# Reading a minibinder interface on a MafI family immunity protein

The surface covered by the binder was a mostly helical patch, rich in aromatic and acidic side chains, on a MafI family immunity protein from Mucilaginibacter myungsuensis. A 63-residue minibinder lay against it, mainly through its first and third helices.

Target sequence: MSYVRNTKVVDDQIMRLLIAAEFLGVSGKEVDSFKEYLEYNETEIAFDFVVNRLYNNNIEISPDVYRLICNISGLLALSNSEYDFIRELIRDDNKIPEPVKLGITKLIGSLDQPRPTDMDL

Starting binder: MEEAFRILELILRDFGMEDDLDEYRREMLEFVRSNPGPEEEAGREFLRILHRRLQKELREERR

Predicted structure:
Amino acid sequence: MSYVRNTKVVDDQIMRLLIAAEFLGVSGKEVDSFKEYLEYNETEIAFDFVVNRLYNNNIEISPDVYRLICNISGLLALSNSEYDFIRELIRDDNKIPEPVKLGITKLIGSLDQPRPTDMDL
Amino acid sequence: MEEAFRILELILRDFGMEDDLDEYRREMLEFVRSNPGPEEEAGREFLRILHRRLQKELREERR
């Protein structure tokens, strides 16, 4: 069934983005609020809230976090330009504290696996 | 429509706009009436449109 998607993959990637956002400075209370949208299967709203919270709080991101955002956007079939505004926050790795970079790299590296286990049907 | 109304409450809470709930409920019901198909799905489409609009307005205010 082509329209029976593995929404677990998208939800897992958004959960990883929420964890990364918390490392970067979004409060745990706000992260918990955005998780409520996932419980209602409003995956796009959860994603959009966290990306916009990073922007509105001027929270700098790494290229790896940007890549995660783009991957999720593609899984949601959103326009490539939908989140162009977040590029203003991309900083070189040398501007991000090392413990934060290492935590994000580890988290995002595990998400960069190109082959989900049950997928191209 | 119960879940769509709850999601509307969450969106307005997260924007600090709880006082506008009745106005947005009316807008959502008007949208649902104008769209064919199941009411819950139309309500959720309204919510995706609404939250995207509110986020864009907030981004423009902070610049």
């Amino acid at each position: 069934m082509s329209y029976v998607r593995n929404t677990k993959v998208v939800d897992d990637q958004i959960m990883r983005l929420l964890i990364a956002a918390e490392f970067l400075g979004v409060s745990g209370k706000e992260v918990d609020s955005f998780k409520e949208y996932l419980e209602y299967n409003e995956t796009e709203i959860a994603f959009d809230f966290v990306v916009n919270r990073l922007y509105n709080n001027n929270i700098e991101i790494s290229p790896d976090v940007y890549r995660l955002i783009c991957n999720i956007s593609g899984l949601l079939a959103l326009s490539n330009s939908e989140y162009d505004f977040i590029r203003e926050l991309i900083r070189d790795d040398n501007k991000i504290p090392e413990p934060v970079k290492l935590g994000i790299t580890k988290l995002i590296g595990s998400l960069d696996q190109p082959r989900p286990t049950d997928m191209d049907l | 429509m119960e879940e769509a109304f709850r999601i509307l409450e969450l969106i307005l809470r997260d924007f600090g706009m709880e006082d506008d709930l009745d106005e947005y409920r009316r807008e959502m019901l008007e949208f649902v009436r104008s769209n064919p198909g199941p009411e819950e799905e139309a309500g959720r489409e309204f919510l995706r449109i609404l939250h995207r609009r509110l986020q864009k307005e907030l981004r423009e205010e902070r610049r």

The structures and binding effects here were a model's plausible guesses, and none was measured. Every mutation was made in the binder, on the best design so far, called the template.

## 1. E3L and I7M

In helix 1, Glu3 rested on target Tyr40, and Ile7 on Tyr37 and Tyr40. This variant came out far behind in the prediction. Both replacements kept those contacts and Met7 also reached target Glu42, while binder Arg62 lost a hydrogen bond to the target's Asn56 backbone. These small shifts did not explain the drop.

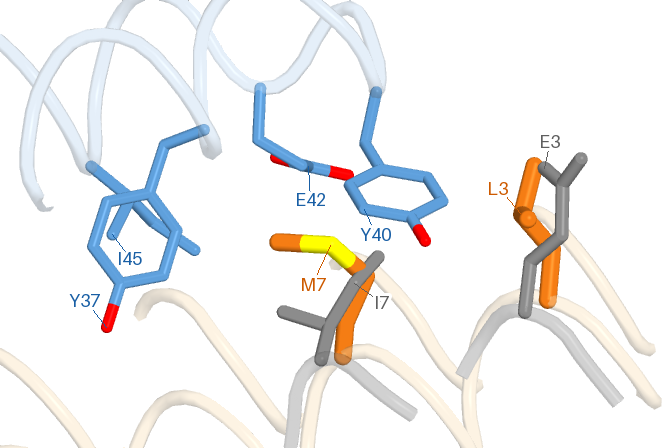
I7M and E3L beside target Tyr37, Tyr40, Glu42 and Ile45, with old side chains gray, new ones orange and target residues blue. Throughout, dashed lines are the polar contacts of just the one model drawn; the text follows the consensus of the predictions, so the two can differ.

## 2. I7V and L47D

Ile7 lay against target Tyr37 and Tyr40, whereas Leu47, in helix 3, only grazed target Ile45. The ranking hardly moved. Val7 retained both tyrosines and added target Glu42, and Asp47 stayed peripheral. A smaller branched side chain apparently sufficed at position 7.

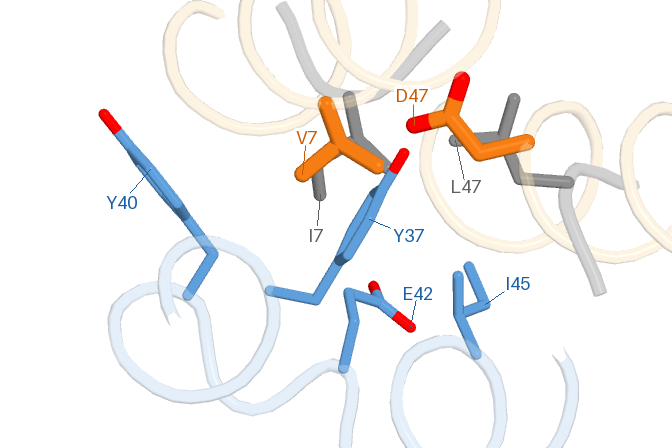
I7V and L47D with target Tyr37, Tyr40, Glu42 and Ile45.

## 3. E3F and L58V

Glu3 touched target Tyr40, and Leu58, in helix 3, leaned on target Asn56. The variant ranked level with the template. Phe3 still met Tyr40, while Val58 nearly let go of Asn56, suggesting some freedom at both edges of the interface.

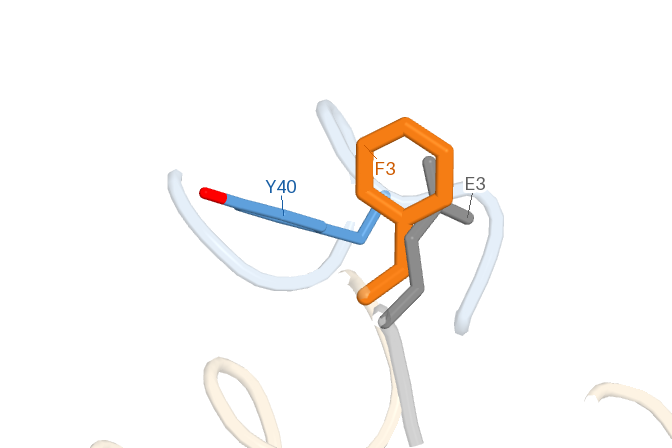
E3F next to target Tyr40.

## 4. L47R, R52E and L58K

Within helix 3, Leu47 brushed target Ile45, Arg52 formed salt bridges with target Glu44 and Glu82, and Leu58 contacted target Asn56. Together, the mutations were predicted to impair binding. Glu52 found no stable partner, and Lys58 made little contact. Arg47 paired with target Glu42, but binder Arg48 lost its own bridge there. Placing a negative charge near two glutamates was a plausible cause, though it was not tested alone.

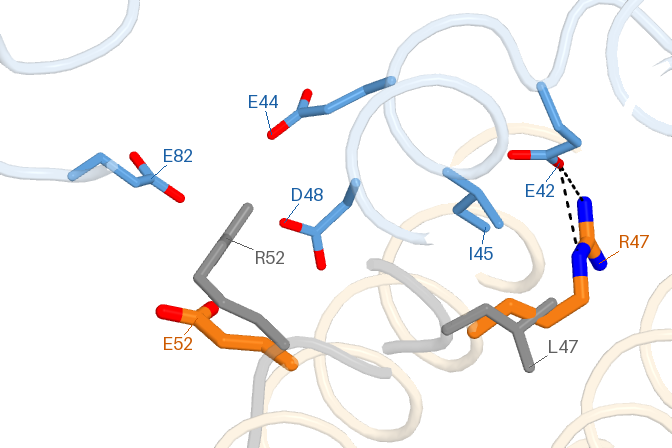
R52E and L47R among target Glu42, Glu44, Ile45, Asp48 and Glu82.

## 5. L10K

Leu10, midway along helix 1, nestled against target Glu36, Tyr37 and Tyr40. Predicted binding was essentially unchanged. Lys10 gave up Tyr40 but formed a salt bridge with Glu36 and hydrogen bonds to target Ser33. The polar gains may have just offset the lost packing, and the starting design remained the template.

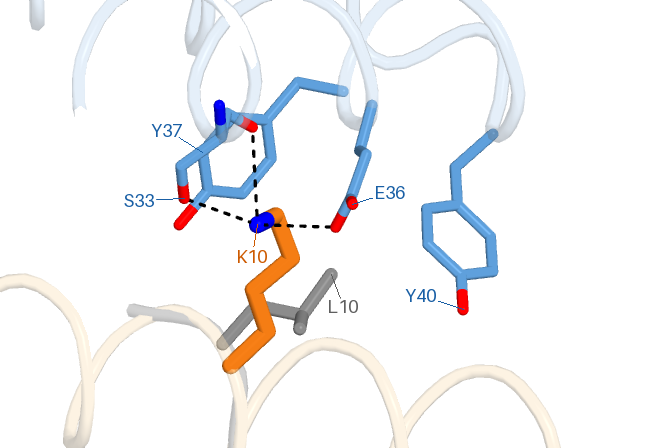
L10K with target Ser33, Glu36, Tyr37 and Tyr40.

## 6. D14V and R44K

Asp14, in helix 1, hydrogen-bonded to target Tyr37 and touched Phe49. Arg44, in helix 3, bonded to the target's Tyr40 backbone and paired with Glu42. By the model, this variant was much less likely to bind, and no reliable bound structure emerged. Valine lacks a hydrogen-bonding side chain and lysine offers fewer donors than arginine, so either could have contributed.

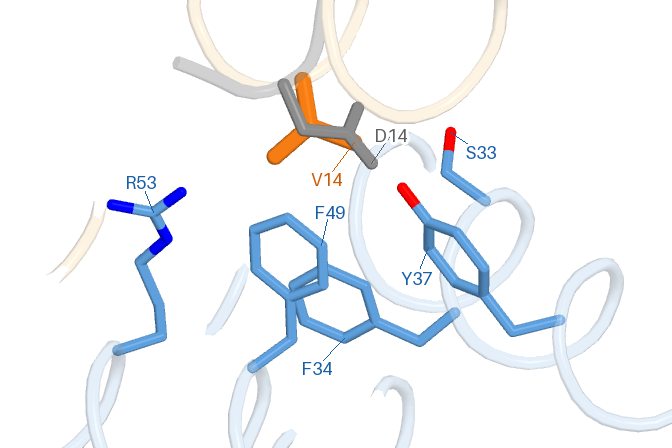
D14V near target Ser33, Phe34, Tyr37, Phe49 and Arg53.

## 7. L10K, R52K and R62K

Leu10 sat on target Glu36, Tyr37 and Tyr40, and Arg52 bridged target Glu44 and Glu82. Arg62, at the end of helix 3, bonded to the target's Asn56 backbone. This combination ranked higher and became the template. Lys10 again engaged Ser33 and Glu36, Lys52 preserved both bridges, and Lys62 contacted target Tyr55, Asn56 and Asn58. Since L10K alone had been neutral, the gain probably required at least one of the other mutations.

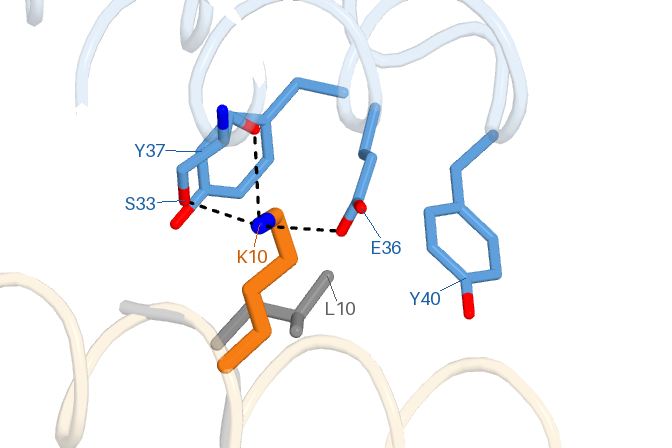
L10K facing target Ser33, Glu36, Tyr37 and Tyr40.

## 8. E3R, K10P and K52R

Glu3 now only skimmed target Tyr40, Lys10 engaged target Ser33, Glu36 and Tyr37, and Lys52 bridged target Glu44 and Glu82. The variant ranked far lower, and the model could not place it with confidence. Proline was the main suspect, because it tends to break helices and removed the lysine's polar contacts. Arginine at 52 had been tolerated before.

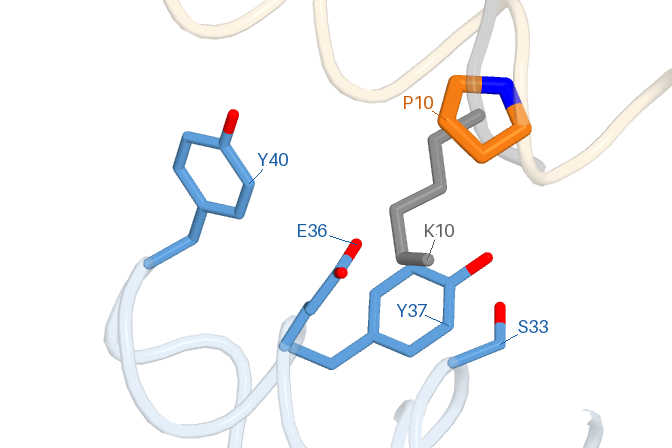
K10P laid onto the template's pose, with target Ser33, Glu36, Tyr37 and Tyr40.

## 9. D14N

In this template, Asp14 hydrogen-bonded to target Ser33 and Tyr37 and rested on Phe49. The mutation left the prediction about where it was. Asn14 kept all three contacts and added a backbone hydrogen bond with target Arg53, so the negative charge appeared dispensable.

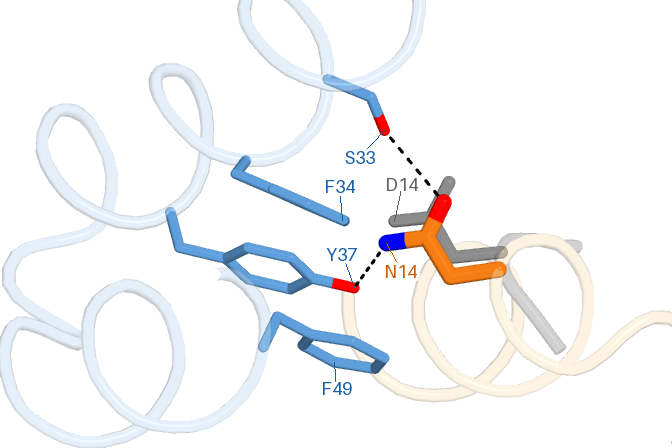
D14N with target Ser33, Phe34, Tyr37 and Phe49.

## 10. D14L

The template still had Asp14, bonded to target Ser33 and Tyr37 beside Phe49. Leucine was predicted to impair binding severely, leaving no trustworthy complex. Its size resembles that of aspartate and asparagine, so the missing polar group was the likely problem. D14V could thus have accounted for variant 6 as well.

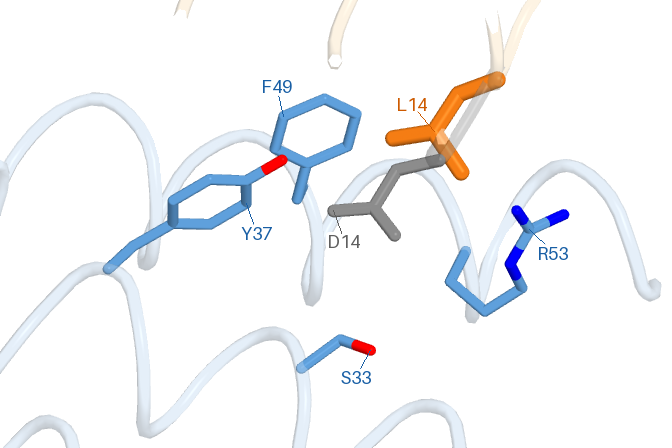
D14L with target Ser33, Tyr37, Phe49 and Arg53.

## 11. L47A

Leu47 made only glancing contact with target Ile45. With alanine there, the design came out neither ahead nor behind. Ala47 had no lasting target contact, which fitted a position contributing little to the interface.

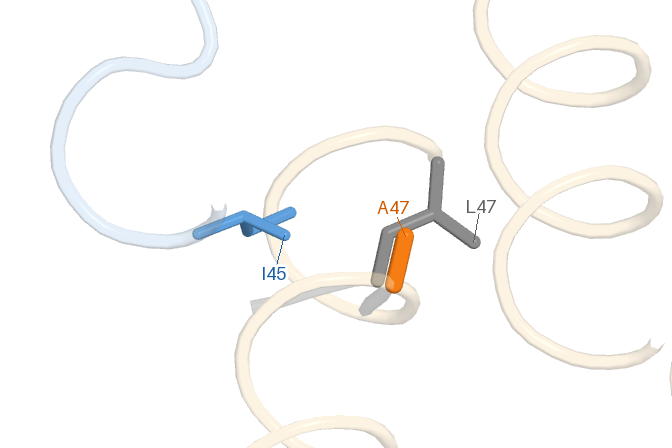
L47A beside target Ile45.

## 12. D14Y

Asp14 again started from its hydrogen bonds to target Ser33 and Tyr37 and its contact with Phe49. Tyrosine came out ahead in the prediction and was carried forward. Its ring packed against target Phe34 and Phe49, and it hydrogen-bonded to target Glu30 and Arg53, although binder Lys10 lost its bonds to Ser33. Unlike leucine, tyrosine could both pack and hydrogen-bond, which probably suited this partly aromatic, partly polar site.

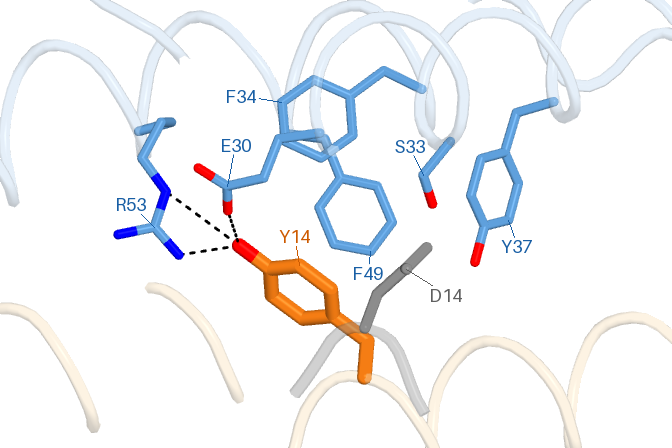
D14Y among target Glu30, Ser33, Phe34, Tyr37, Phe49 and Arg53.

## 13. H51S and R63Q

His51, in helix 3, touched target Ile45, Asp48 and Phe49 and hydrogen-bonded to Asp48. The terminal Arg63 paired with target Glu88. The model rated this variant more likely to bind, making it the template. Ser51 kept only Phe49, and Gln63 hydrogen-bonded to target Tyr55. In helix 1, Ile11 gained contact with target Phe49 and Lys10 recovered Ser33, while Tyr14 lost Glu30. The smaller serine may have let that helix settle differently, but the two mutations were never separated.

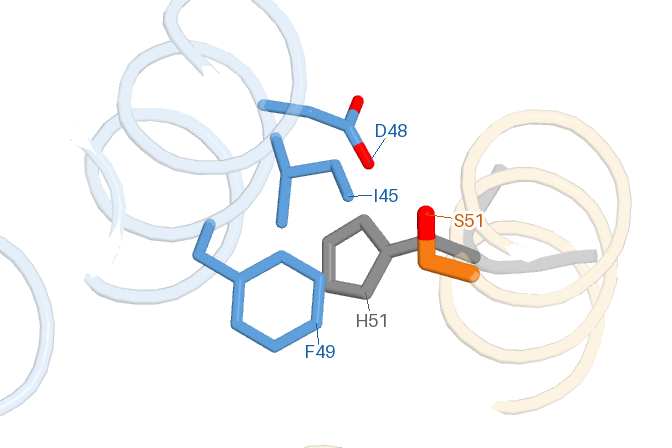
H51S with target Ile45, Asp48 and Phe49.

## 14. K10H, I11A and K52E

Lys10 engaged target Ser33, Glu36 and Tyr37, its neighbor Ile11 lay on target Tyr37 and Phe49, and Lys52 bridged target Glu44 and Glu82. The prediction put this variant far behind, with no dependable placement. Weaker charge pairing at 10, less hydrophobic bulk at 11 and repulsion at 52 were all possible causes.

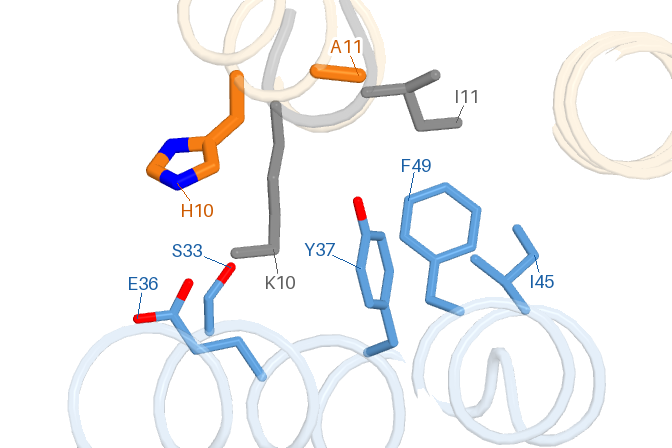
K10H and I11A laid onto the template's pose, with target Ser33, Glu36, Tyr37, Ile45 and Phe49.

## 15. R59D

Arg59, late in helix 3, hydrogen-bonded to target Asn52 and lay against Tyr55 and Phe85. This single mutation ranked far lower, and the binding mode became uncertain. Aspartate was probably too short to cover those rings, and it brought negative charge to an already acidic surface.

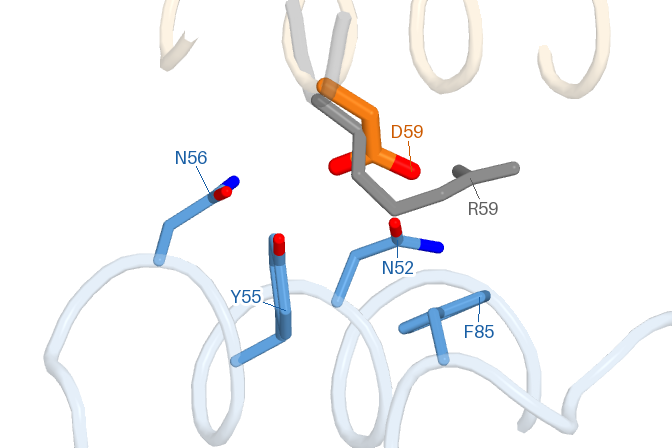
R59D laid onto the template's pose, with target Asn52, Tyr55, Asn56 and Phe85.

## 16. R44K and K52Y

Arg44 held the target's Tyr40 backbone and Glu42, while Lys52 paired with target Glu44 and Glu82. The variant was far less likely to bind, by the model, which found no convincing arrangement. Tyrosine could not have replaced the salt bridges. R44K had also appeared in variant 6, but its own effect remained unknown.

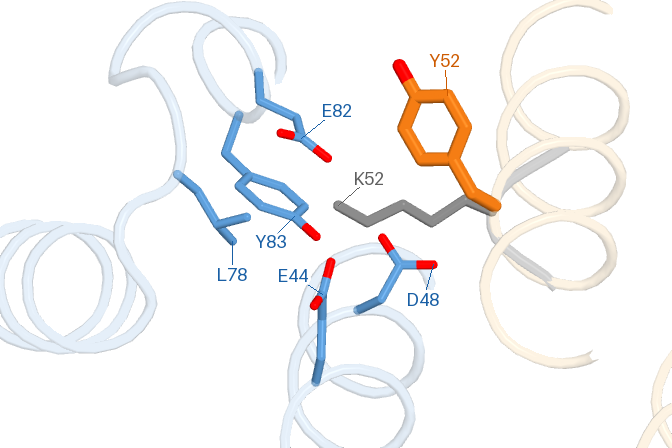
K52Y laid onto the template's pose, with target Glu44, Asp48, Leu78, Glu82 and Tyr83.

## The resulting design and the target's preferences

Variant 13 was the best overall, carrying L10K, D14Y, H51S, R52K, R62K and R63Q. It ranked far above the starting design, with a confidently predicted interface.

Final binder: MEEAFRILEKILRYFGMEDDLDEYRREMLEFVRSNPGPEEEAGREFLRILSKRLQKELREEKQ

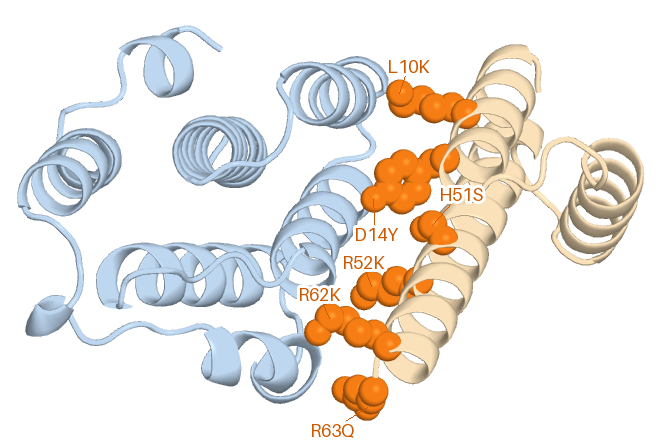
The whole final complex, with the target pale blue, the binder pale orange and the changed side chains as orange spheres.

On binder helix 1, the predictions favored a side chain able to hydrogen-bond at 14, ideally tyrosine against target Phe34, Phe49 and Arg53. Hydrophobic residues at 7, 11 and 15 covered target Tyr37, Tyr40 and Phe49, and position 10 accepted leucine or lysine.

On helix 3, they favored positive charge, with lysine or arginine at 52 for target Glu44 and Glu82, and arginine at 59 across target Tyr55 and Phe85. Arginines at 44 and 48 paired with target Glu42, though neither was tested alone. A small serine at 51 did well alongside Gln63, and position 47 appeared permissive.

The clearest things to avoid, by these predictions, were leucine at 14 and aspartate at 59. Valine at 14, proline at 10, loss of the positive charge at 52, R44K and the E3L/I7M pair also looked risky, on evidence from combined mutations only.